# Editing a nanobody against an archaeal OB fold

The nanobody covered a patch of beta strands and adjoining loops on a tRNA/helicase-type OB-fold protein from Parvarchaeum, a surface mixing greasy, polar and charged side chains. No binding was measured: every structure and outcome here came from a prediction model.

Target: MENQIIEDTSITEIKEDNSRIRIVGKVISFDDKTGIFELEDGDSRITCMSNLVSLSIKPLDLVLVTGRAISADSAFEIRADSVQSININDYTNYNKYLKIRRELTSNGS

Starting nanobody: QVQLVESGGGSAQPGGSLRLSCAVSGSTSRLIMMGWFRQAPGKQRELVARIFRAGGYTNYADSVKGRFTISRDNGWNTVYLQSNSLKPEDSAVYYCNVVMRSPDGYTLESYWGQGTQVTVSS

Backbone model:
Amino acid sequence: MENQIIEDTSITEIKEDNSRIRIVGKVISFDDKTGIFELEDGDSRITCMSNLVSLSIKPLDLVLVTGRAISADSAFEIRADSVQSININDYTNYNKYLKIRRELTSNGS
Amino acid sequence: QVQLVESGGGSAQPGGSLRLSCAVSGSTSRLIMMGWFRQAPGKQRELVARIFRAGGYTNYADSVKGRFTISRDNGWNTVYLQSNSLKPEDSAVYYCNVVMRSPDGYTLESYWGQGTQVTVSS
Repeated sequence: MENQIIEDTSITEIKEDNSRIRIVGKVISFDDKTGIFELEDGDSRITCMSNLVSLSIKPLDLVLVTGRAISADSAFEIRADSVQSININDYTNYNKYLKIRRELTSNGS
Repeated sequence: QVQLVESGGGSAQPGGSLRLSCAVSGSTSRLIMMGWFRQAPGKQRELVARIFRAGGYTNYADSVKGRFTISRDNGWNTVYLQSNSLKPEDSAVYYCNVVMRSPDGYTLESYWGQGTQVTVSS
């Protein structure tokens, strides 16, 4: 593959180390000195590592994260390239679209 | 409780080397990252280097890239900063930093050392 395609996914469905992913979730904690934050969707949590200098997020924010999934022991962490705040409608719509895309991907495999 | 003990600071000549160490007391089973930040008088604390438990990935400030090397022991209980080709601009208080996930998974716990002075003569 020349370049990896960004895969819209959920925390529990991340499968490949170093894959390019896009995911939505709720920020549950953020360390603004290090740029590290925890993201939650339902009962699932994932650690995100940002190199962004001016990242302005806070607990309870809903965000869209684009980055790379990095395998860590028995789980994944995200090396974030982009973090965008989103509203509840966008969050809900992304979850709907992830479900539809998941069904299309499952049918095409 | 997690405590950080820094060592290895001191004075150096330009072009010299220092090796900083930071020992982490307590369990590191929930460790996300270990790293070094520095603060010169009148400046904000800035990242120098950090290493993530996931994949062992490292980040370096551009100002130290190629001169400083971060490393750790196999058990993730000690983080090191090998500081080569030192310049007067590297003079600062260096702080060890460790970030862990809380046991309940809802917060990040960030721990800082007391700082160790590095002075490079001009």

Numbering runs sequentially along each chain, without an antibody scheme. Initially, the binder's Ile32, Met33, Phe52, Val99 and Leu108 gathered around target Ile36, while its Arg50 hydrogen-bonded to the backbone of target Thr34 and Ser50. Each mutant was made from the best design so far, called the parent.

## 1. Y57L

With Y57L, the binder was predicted to bind about as readily as before. In CDR2, Tyr57 had rested against target Ile70; leucine kept that contact and also reached target Arg79. The aromatic ring seemed dispensable, but the parent stayed.

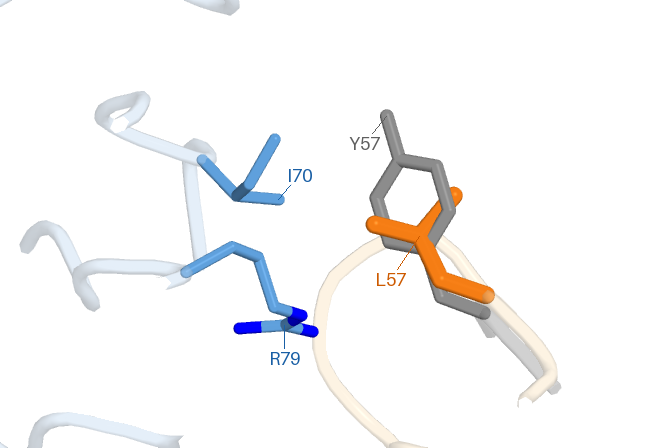
Y57L beside target Ile70 and Arg79, with the old side chain gray, the new one orange and target residues blue. These views use one predicted model apiece and draw its polar contacts as dashes; the description keeps to bonds found in a majority of the models.

## 2. Y57W, R101Y, L108P

For Y57W, R101Y and L108P together, predicted binding improved. The pose shifted, and Trp57 lay against target Arg68, Ile70 and Arg79. In CDR3, Tyr101 gave up arginine's salt bridge to target Glu38, but hydrogen-bonded to both Thr47 and Glu77. Pro108 touched only target Ile36 and Thr47, losing leucine's wider footprint and its backbone bond to Ser29, which proline has no amide hydrogen to donate.

The binder's Phe52 and Ala54 also gained contacts with target Arg79, while Ile32 and Phe52 left Ile36. No edit could take sole credit, and all three were carried forward.

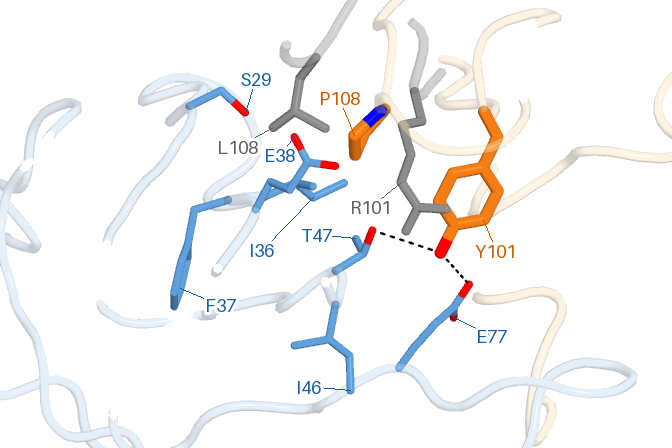
L108P and R101Y near target Ser29, Ile36, Glu38, Thr47 and Glu77.

## 3. S110E

Against the parent, S110E had a far looser predicted hold. CDR3's Ser110 had only grazed target Asp31 and Thr34, and the mutant could not be placed reliably. A longer, negative side chain beside Asp31 may have brought both crowding and repulsion.

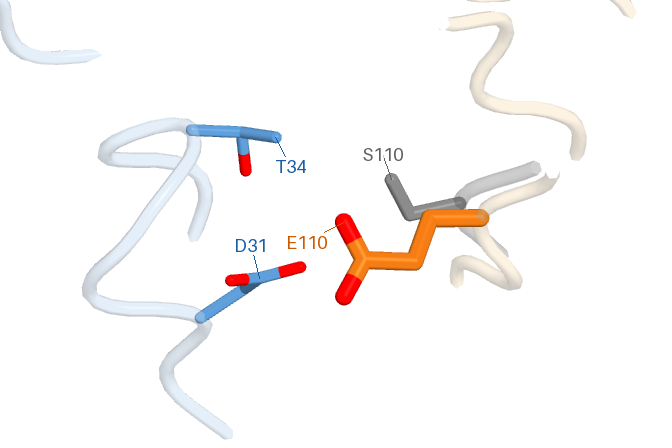
S110E with target Asp31 and Thr34.

## 4. W57G

Here's how W57G fared: it was predicted to bind better. Glycine surrendered all of tryptophan's contacts with target Arg68, Ile70 and Arg79, and binder Pro108 lost touch with Thr47. Lost contacts do not explain a gain; perhaps glycine's flexibility or lack of bulk let CDR2 settle more comfortably. This became the parent.

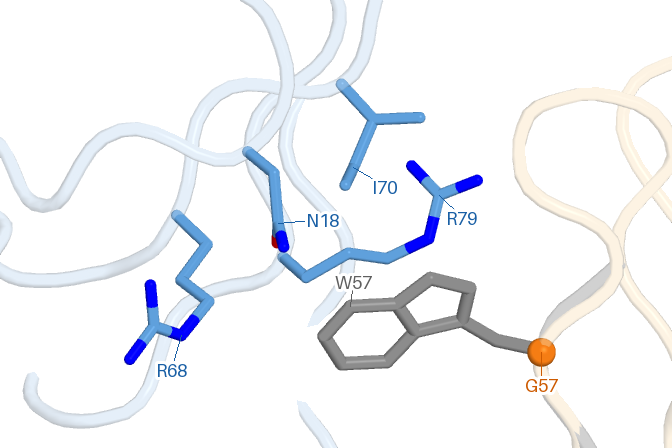
W57G near target Asn18, Arg68, Ile70 and Arg79.

## 5. L31I, M34L, D104S

Carrying L31I, M34L and D104S, the binder was expected to bind much as before. None of these CDR1 and CDR3 positions touched the target consistently, before or after. Binder Asn59 lost its contact with target Asn51 at no evident cost, and the parent was retained.

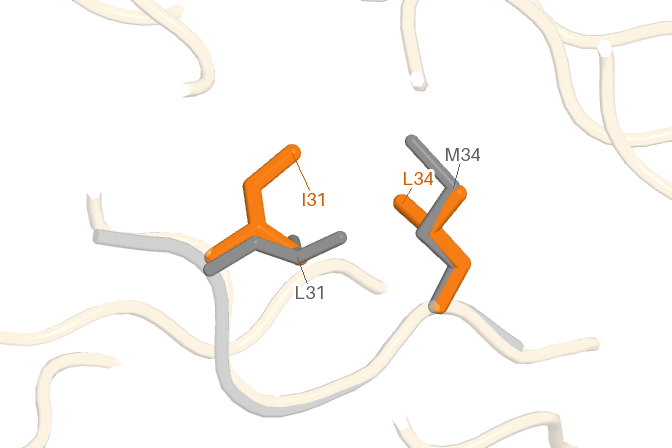
L31I and M34L, with no target residue close enough to draw.

## 6. N97P, Y101F, S110Q

The prediction for N97P, Y101F and S110Q was much weaker binding. No dependable pose emerged. Phenylalanine lacked the hydroxyl that Tyr101 could offer target Thr47 and Glu77. Asn97 and Ser110 had only brushed target Thr34, but proline could have disturbed the backbone, and glutamine added bulk. Any of these might have been responsible.

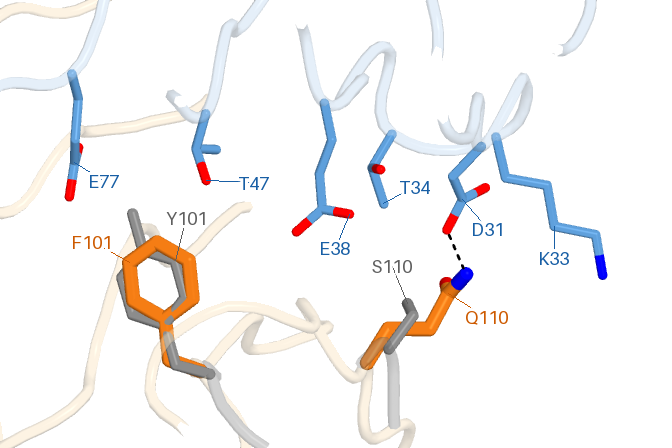
Y101F and S110Q near target Asp31, Thr34, Thr47 and Glu77.

## 7. P108L

Relative to the parent, the modelled grip of P108L was far looser. Pro108 had sat against target Ile36 and Glu38; leucine kept only Glu38, and binder Met33 also lost Ile36. New contacts from binder Ile32 and Tyr106 did not compensate. Leucine had fitted the starting pose, so proline's advantage probably belonged to the shifted arrangement.

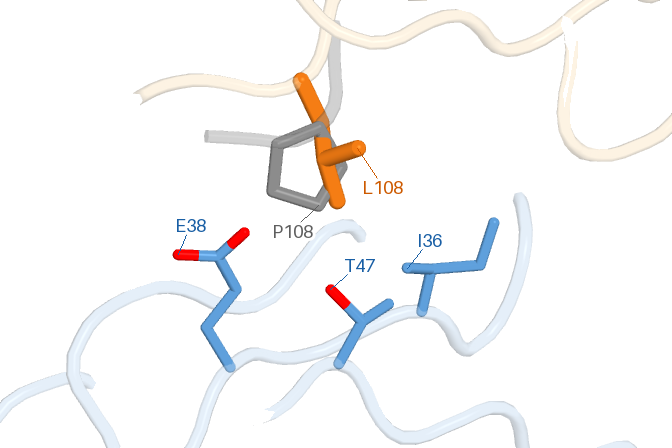
P108L beside target Ile36, Glu38 and Thr47.

## 8. V99W, Y106S, T107E

As for V99W, Y106S and T107E, this CDR3 trio was predicted to bind far worse. Trp99 kept valine's contact with target Ile36 and added Asp31 and a hydrogen bond to Thr34. Ser106 lost tyrosine's faint touch on target Glu38, while Glu107 brought a negative charge near it.

Meanwhile, binder Met33 and Pro108 both left Ile36, and Tyr101 lost its bond to Thr47. The big indole may have displaced its neighbours, though it was never tested alone.

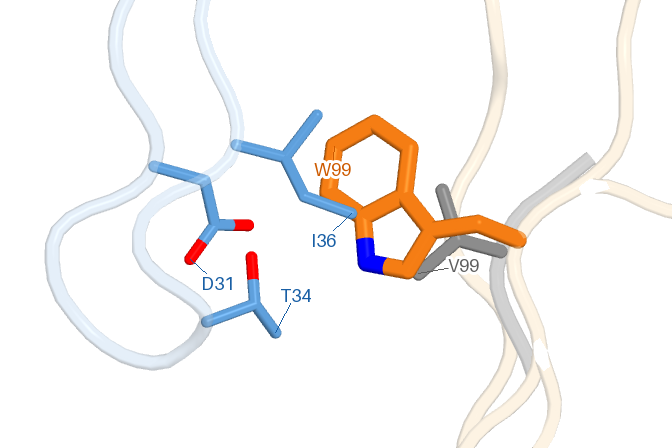
V99W with target Asp31, Thr34 and Ile36.

## 9. I32R, A54V, Y106V

With I32R, A54V and Y106V, the binder was predicted to engage far less readily. Its position became uncertain. Ala54 had nestled against target Ala72, its backbone bonded to Arg79, so branched valine may have been too large. Arg32 also put a long, charged chain where isoleucine had skimmed target Thr47, Met49 and Glu77. Tyr106 had had little contact to lose.

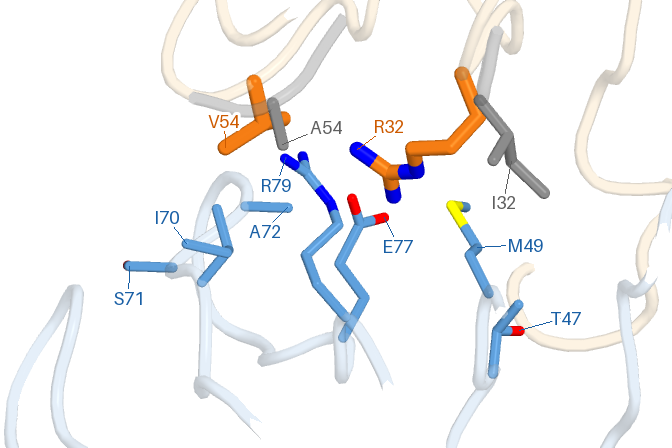
A54V and I32R near target Thr47, Met49, Ala72, Glu77 and Arg79.

## 10. Y101D

For Y101D, computed binding fell sharply. Tyrosine had lain against target Thr47 and hydrogen-bonded to it and Glu77; aspartate made no lasting contact. It was probably too short, and its charge was a poor match for target Glu38 and Glu77.

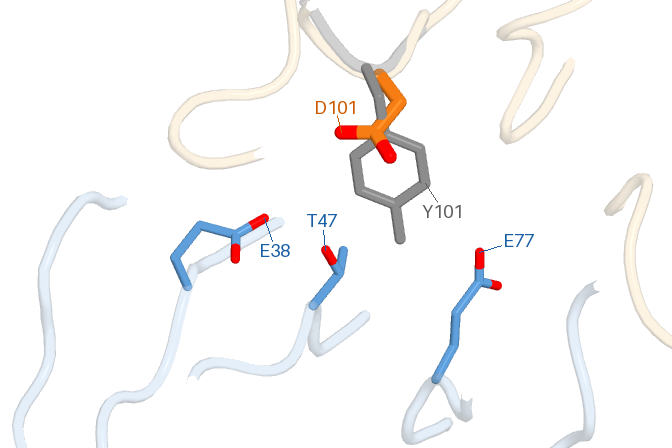
Y101D with target Glu38, Thr47 and Glu77.

## 11. L31I

Compared with the parent, L31I held on neither more nor less firmly in the prediction. Both isomers stayed clear of the target. Binder Ile32 gained a contact with target Met49, and Trp112 with Thr34, without a clear benefit, so the edit was dropped.

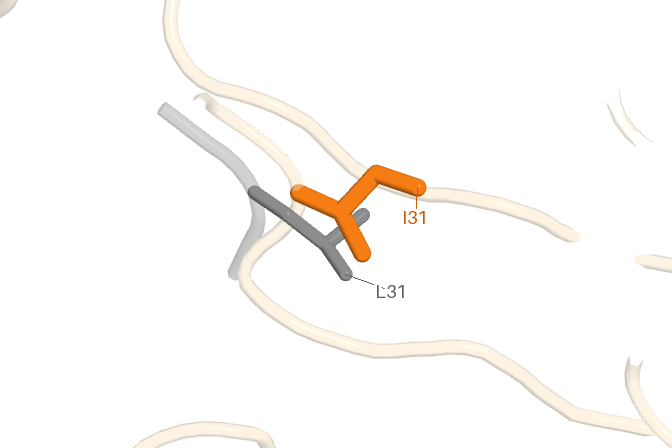
L31I, with no target residue within drawing range.

## 12. T28I, M100Q, D104S

The story with T28I, M100Q and D104S was better predicted binding. None of the three positions made a stable target contact in either design. Elsewhere, CDR1's Arg30 gained a salt bridge to target Asp73, and framework Trp112 met Thr34. An indirect effect on loop shape was plausible, but could not be assigned to one edit. All three passed into the new parent.

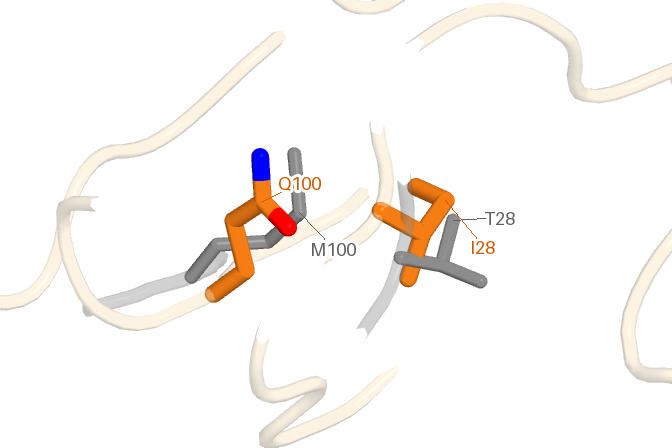
T28I and M100Q, with no target residue near enough to show.

## 13. F52N, A54L, P108N

Given F52N, A54L and P108N, the binder was expected to bind much less readily. The model found no convincing placement. Polar asparagines replaced the Phe52 ring that had covered target Met49 and Arg79, and the proline against Ile36 and Glu38. Leucine also enlarged the side chain beside target Ala72. Lost nonpolar contact and crowding were both possible causes.

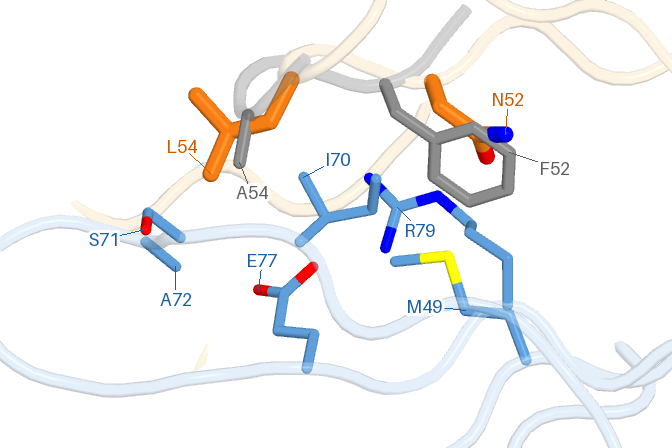
A54L and F52N near target Met49, Ile70, Ala72 and Arg79.

## 14. V99D, Y106F, P108N

Predicted binding dropped steeply for V99D, Y106F and P108N. The pose was unresolved. Val99 and Pro108 had both touched target Ile36, and charged or polar replacements likely suited that greasy side chain poorly. Removing the hydroxyl from peripheral Tyr106 looked milder, though its effect could not be separated.

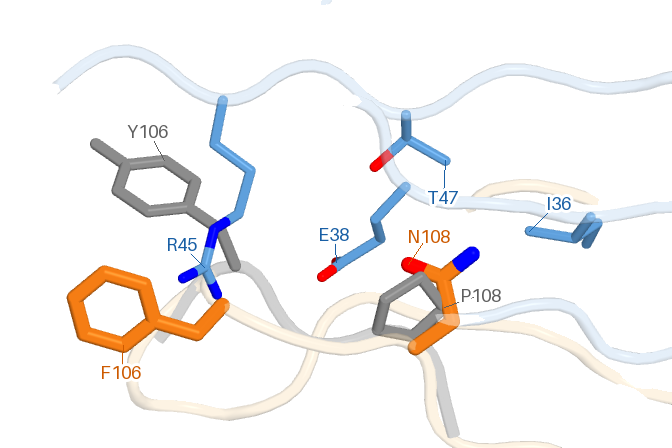
P108N and Y106F laid onto the parent's pose, with target Ile36, Glu38, Arg45 and Thr47.

## 15. R30K, R50F, F52V

Next to the parent, R30K, R50F and F52V gave a far weaker modelled hold. No trustworthy complex formed. Lysine kept the charge that Arg30 had paired with target Asp73, but phenylalanine could not reproduce Arg50's bonds to the target backbone. Valine also offered Met49 and Arg79 less surface than Phe52 had.

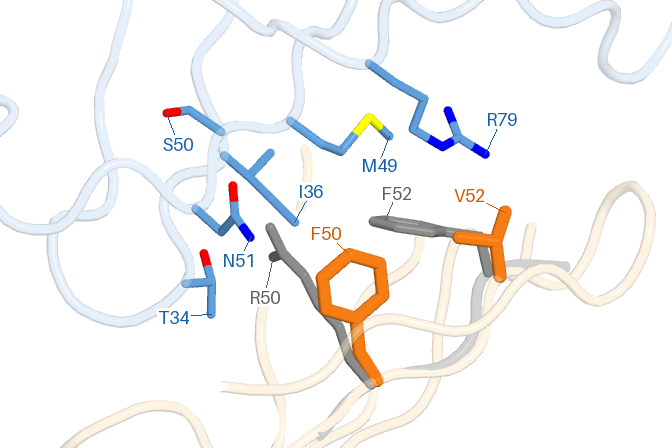
R50F and F52V laid onto the parent's pose, near target Thr34, Met49, Ser50 and Arg79.

## 16. R50M

And R50M? It was predicted to bind far worse, with no settled pose. Methionine is long and flexible, but lacks the guanidinium group that had hydrogen-bonded to the backbone of target Thr34 and Ser50. This lone edit suggested that those bonds anchored CDR2.

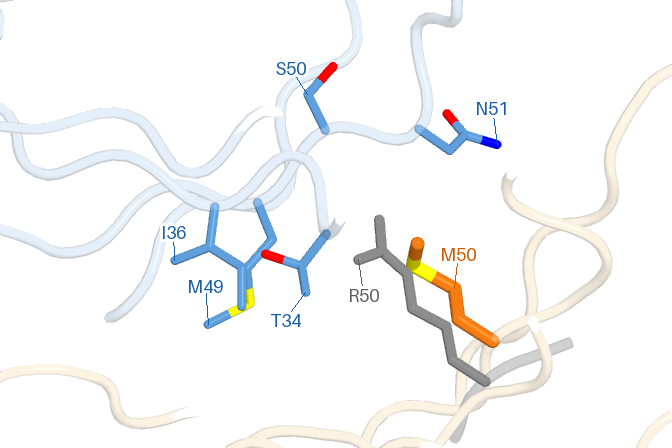
R50M near target Thr34, Ile36, Met49, Ser50 and Asn51.

## 17. F52W, N59W, N97Y

With F52W, N59W and N97Y, the binder was predicted to bind far less readily. Trp52 kept target Met49 and Arg79 and added Asn51, Trp59 kept Asn51, and Tyr97 pressed against Thr34. Binder Arg50 gained a bond to Asn51, but Arg30 lost its salt bridge to Asp73. The added bulk may have strained the fit; the contacts alone hardly explained so large a drop.

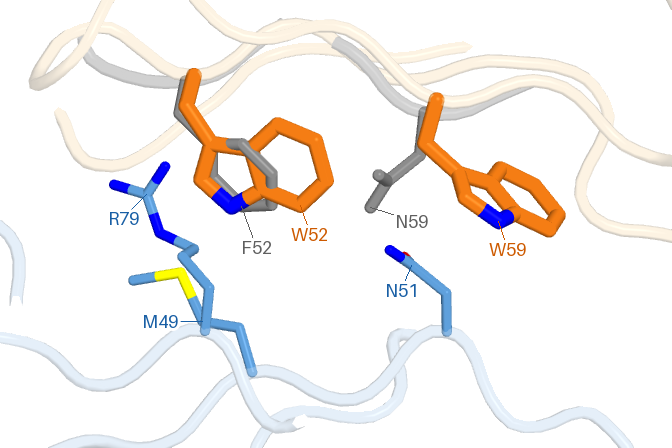
F52W and N59W with target Met49, Asn51 and Arg79.

## What this target wants

Mutant 12 was the best overall, with a confidently modelled interface and far better predicted binding than the start. It carried T28I, Y57G, M100Q, R101Y, D104S and L108P.

Final nanobody: QVQLVESGGGSAQPGGSLRLSCAVSGSISRLIMMGWFRQAPGKQRELVARIFRAGGGTNYADSVKGRFTISRDNGWNTVYLQSNSLKPEDSAVYYCNVVQYSPSGYTPESYWGQGTQVTVSS

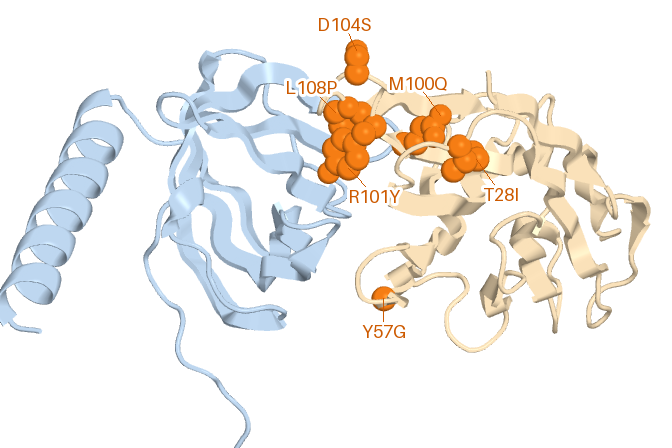
The final complex, with the target pale blue, the binder pale orange and side chains that differ from the start as orange spheres.

Single edits gave the clearest guidance. The predictions favored binder Arg50 against the backbone of target Thr34 and Ser50, Tyr101 bridging Thr47 and Glu77, and, in this pose, Pro108 against Ile36. They preferred glycine to tryptophan at binder position 57, and serine to glutamate at 110.

Less directly, they favored nonpolar Met33 and Val99 around target Ile36, Phe52 over Met49 and Arg79, and small Ala54 beside Ala72. The binder's Arg30 and Arg53 paired with target Asp73, while framework Phe37 and Trp112 covered Thr34.

The modelled results argued against acidic side chains near the target's own acids, polar replacements around Ile36, and bulk added simply to make more contacts.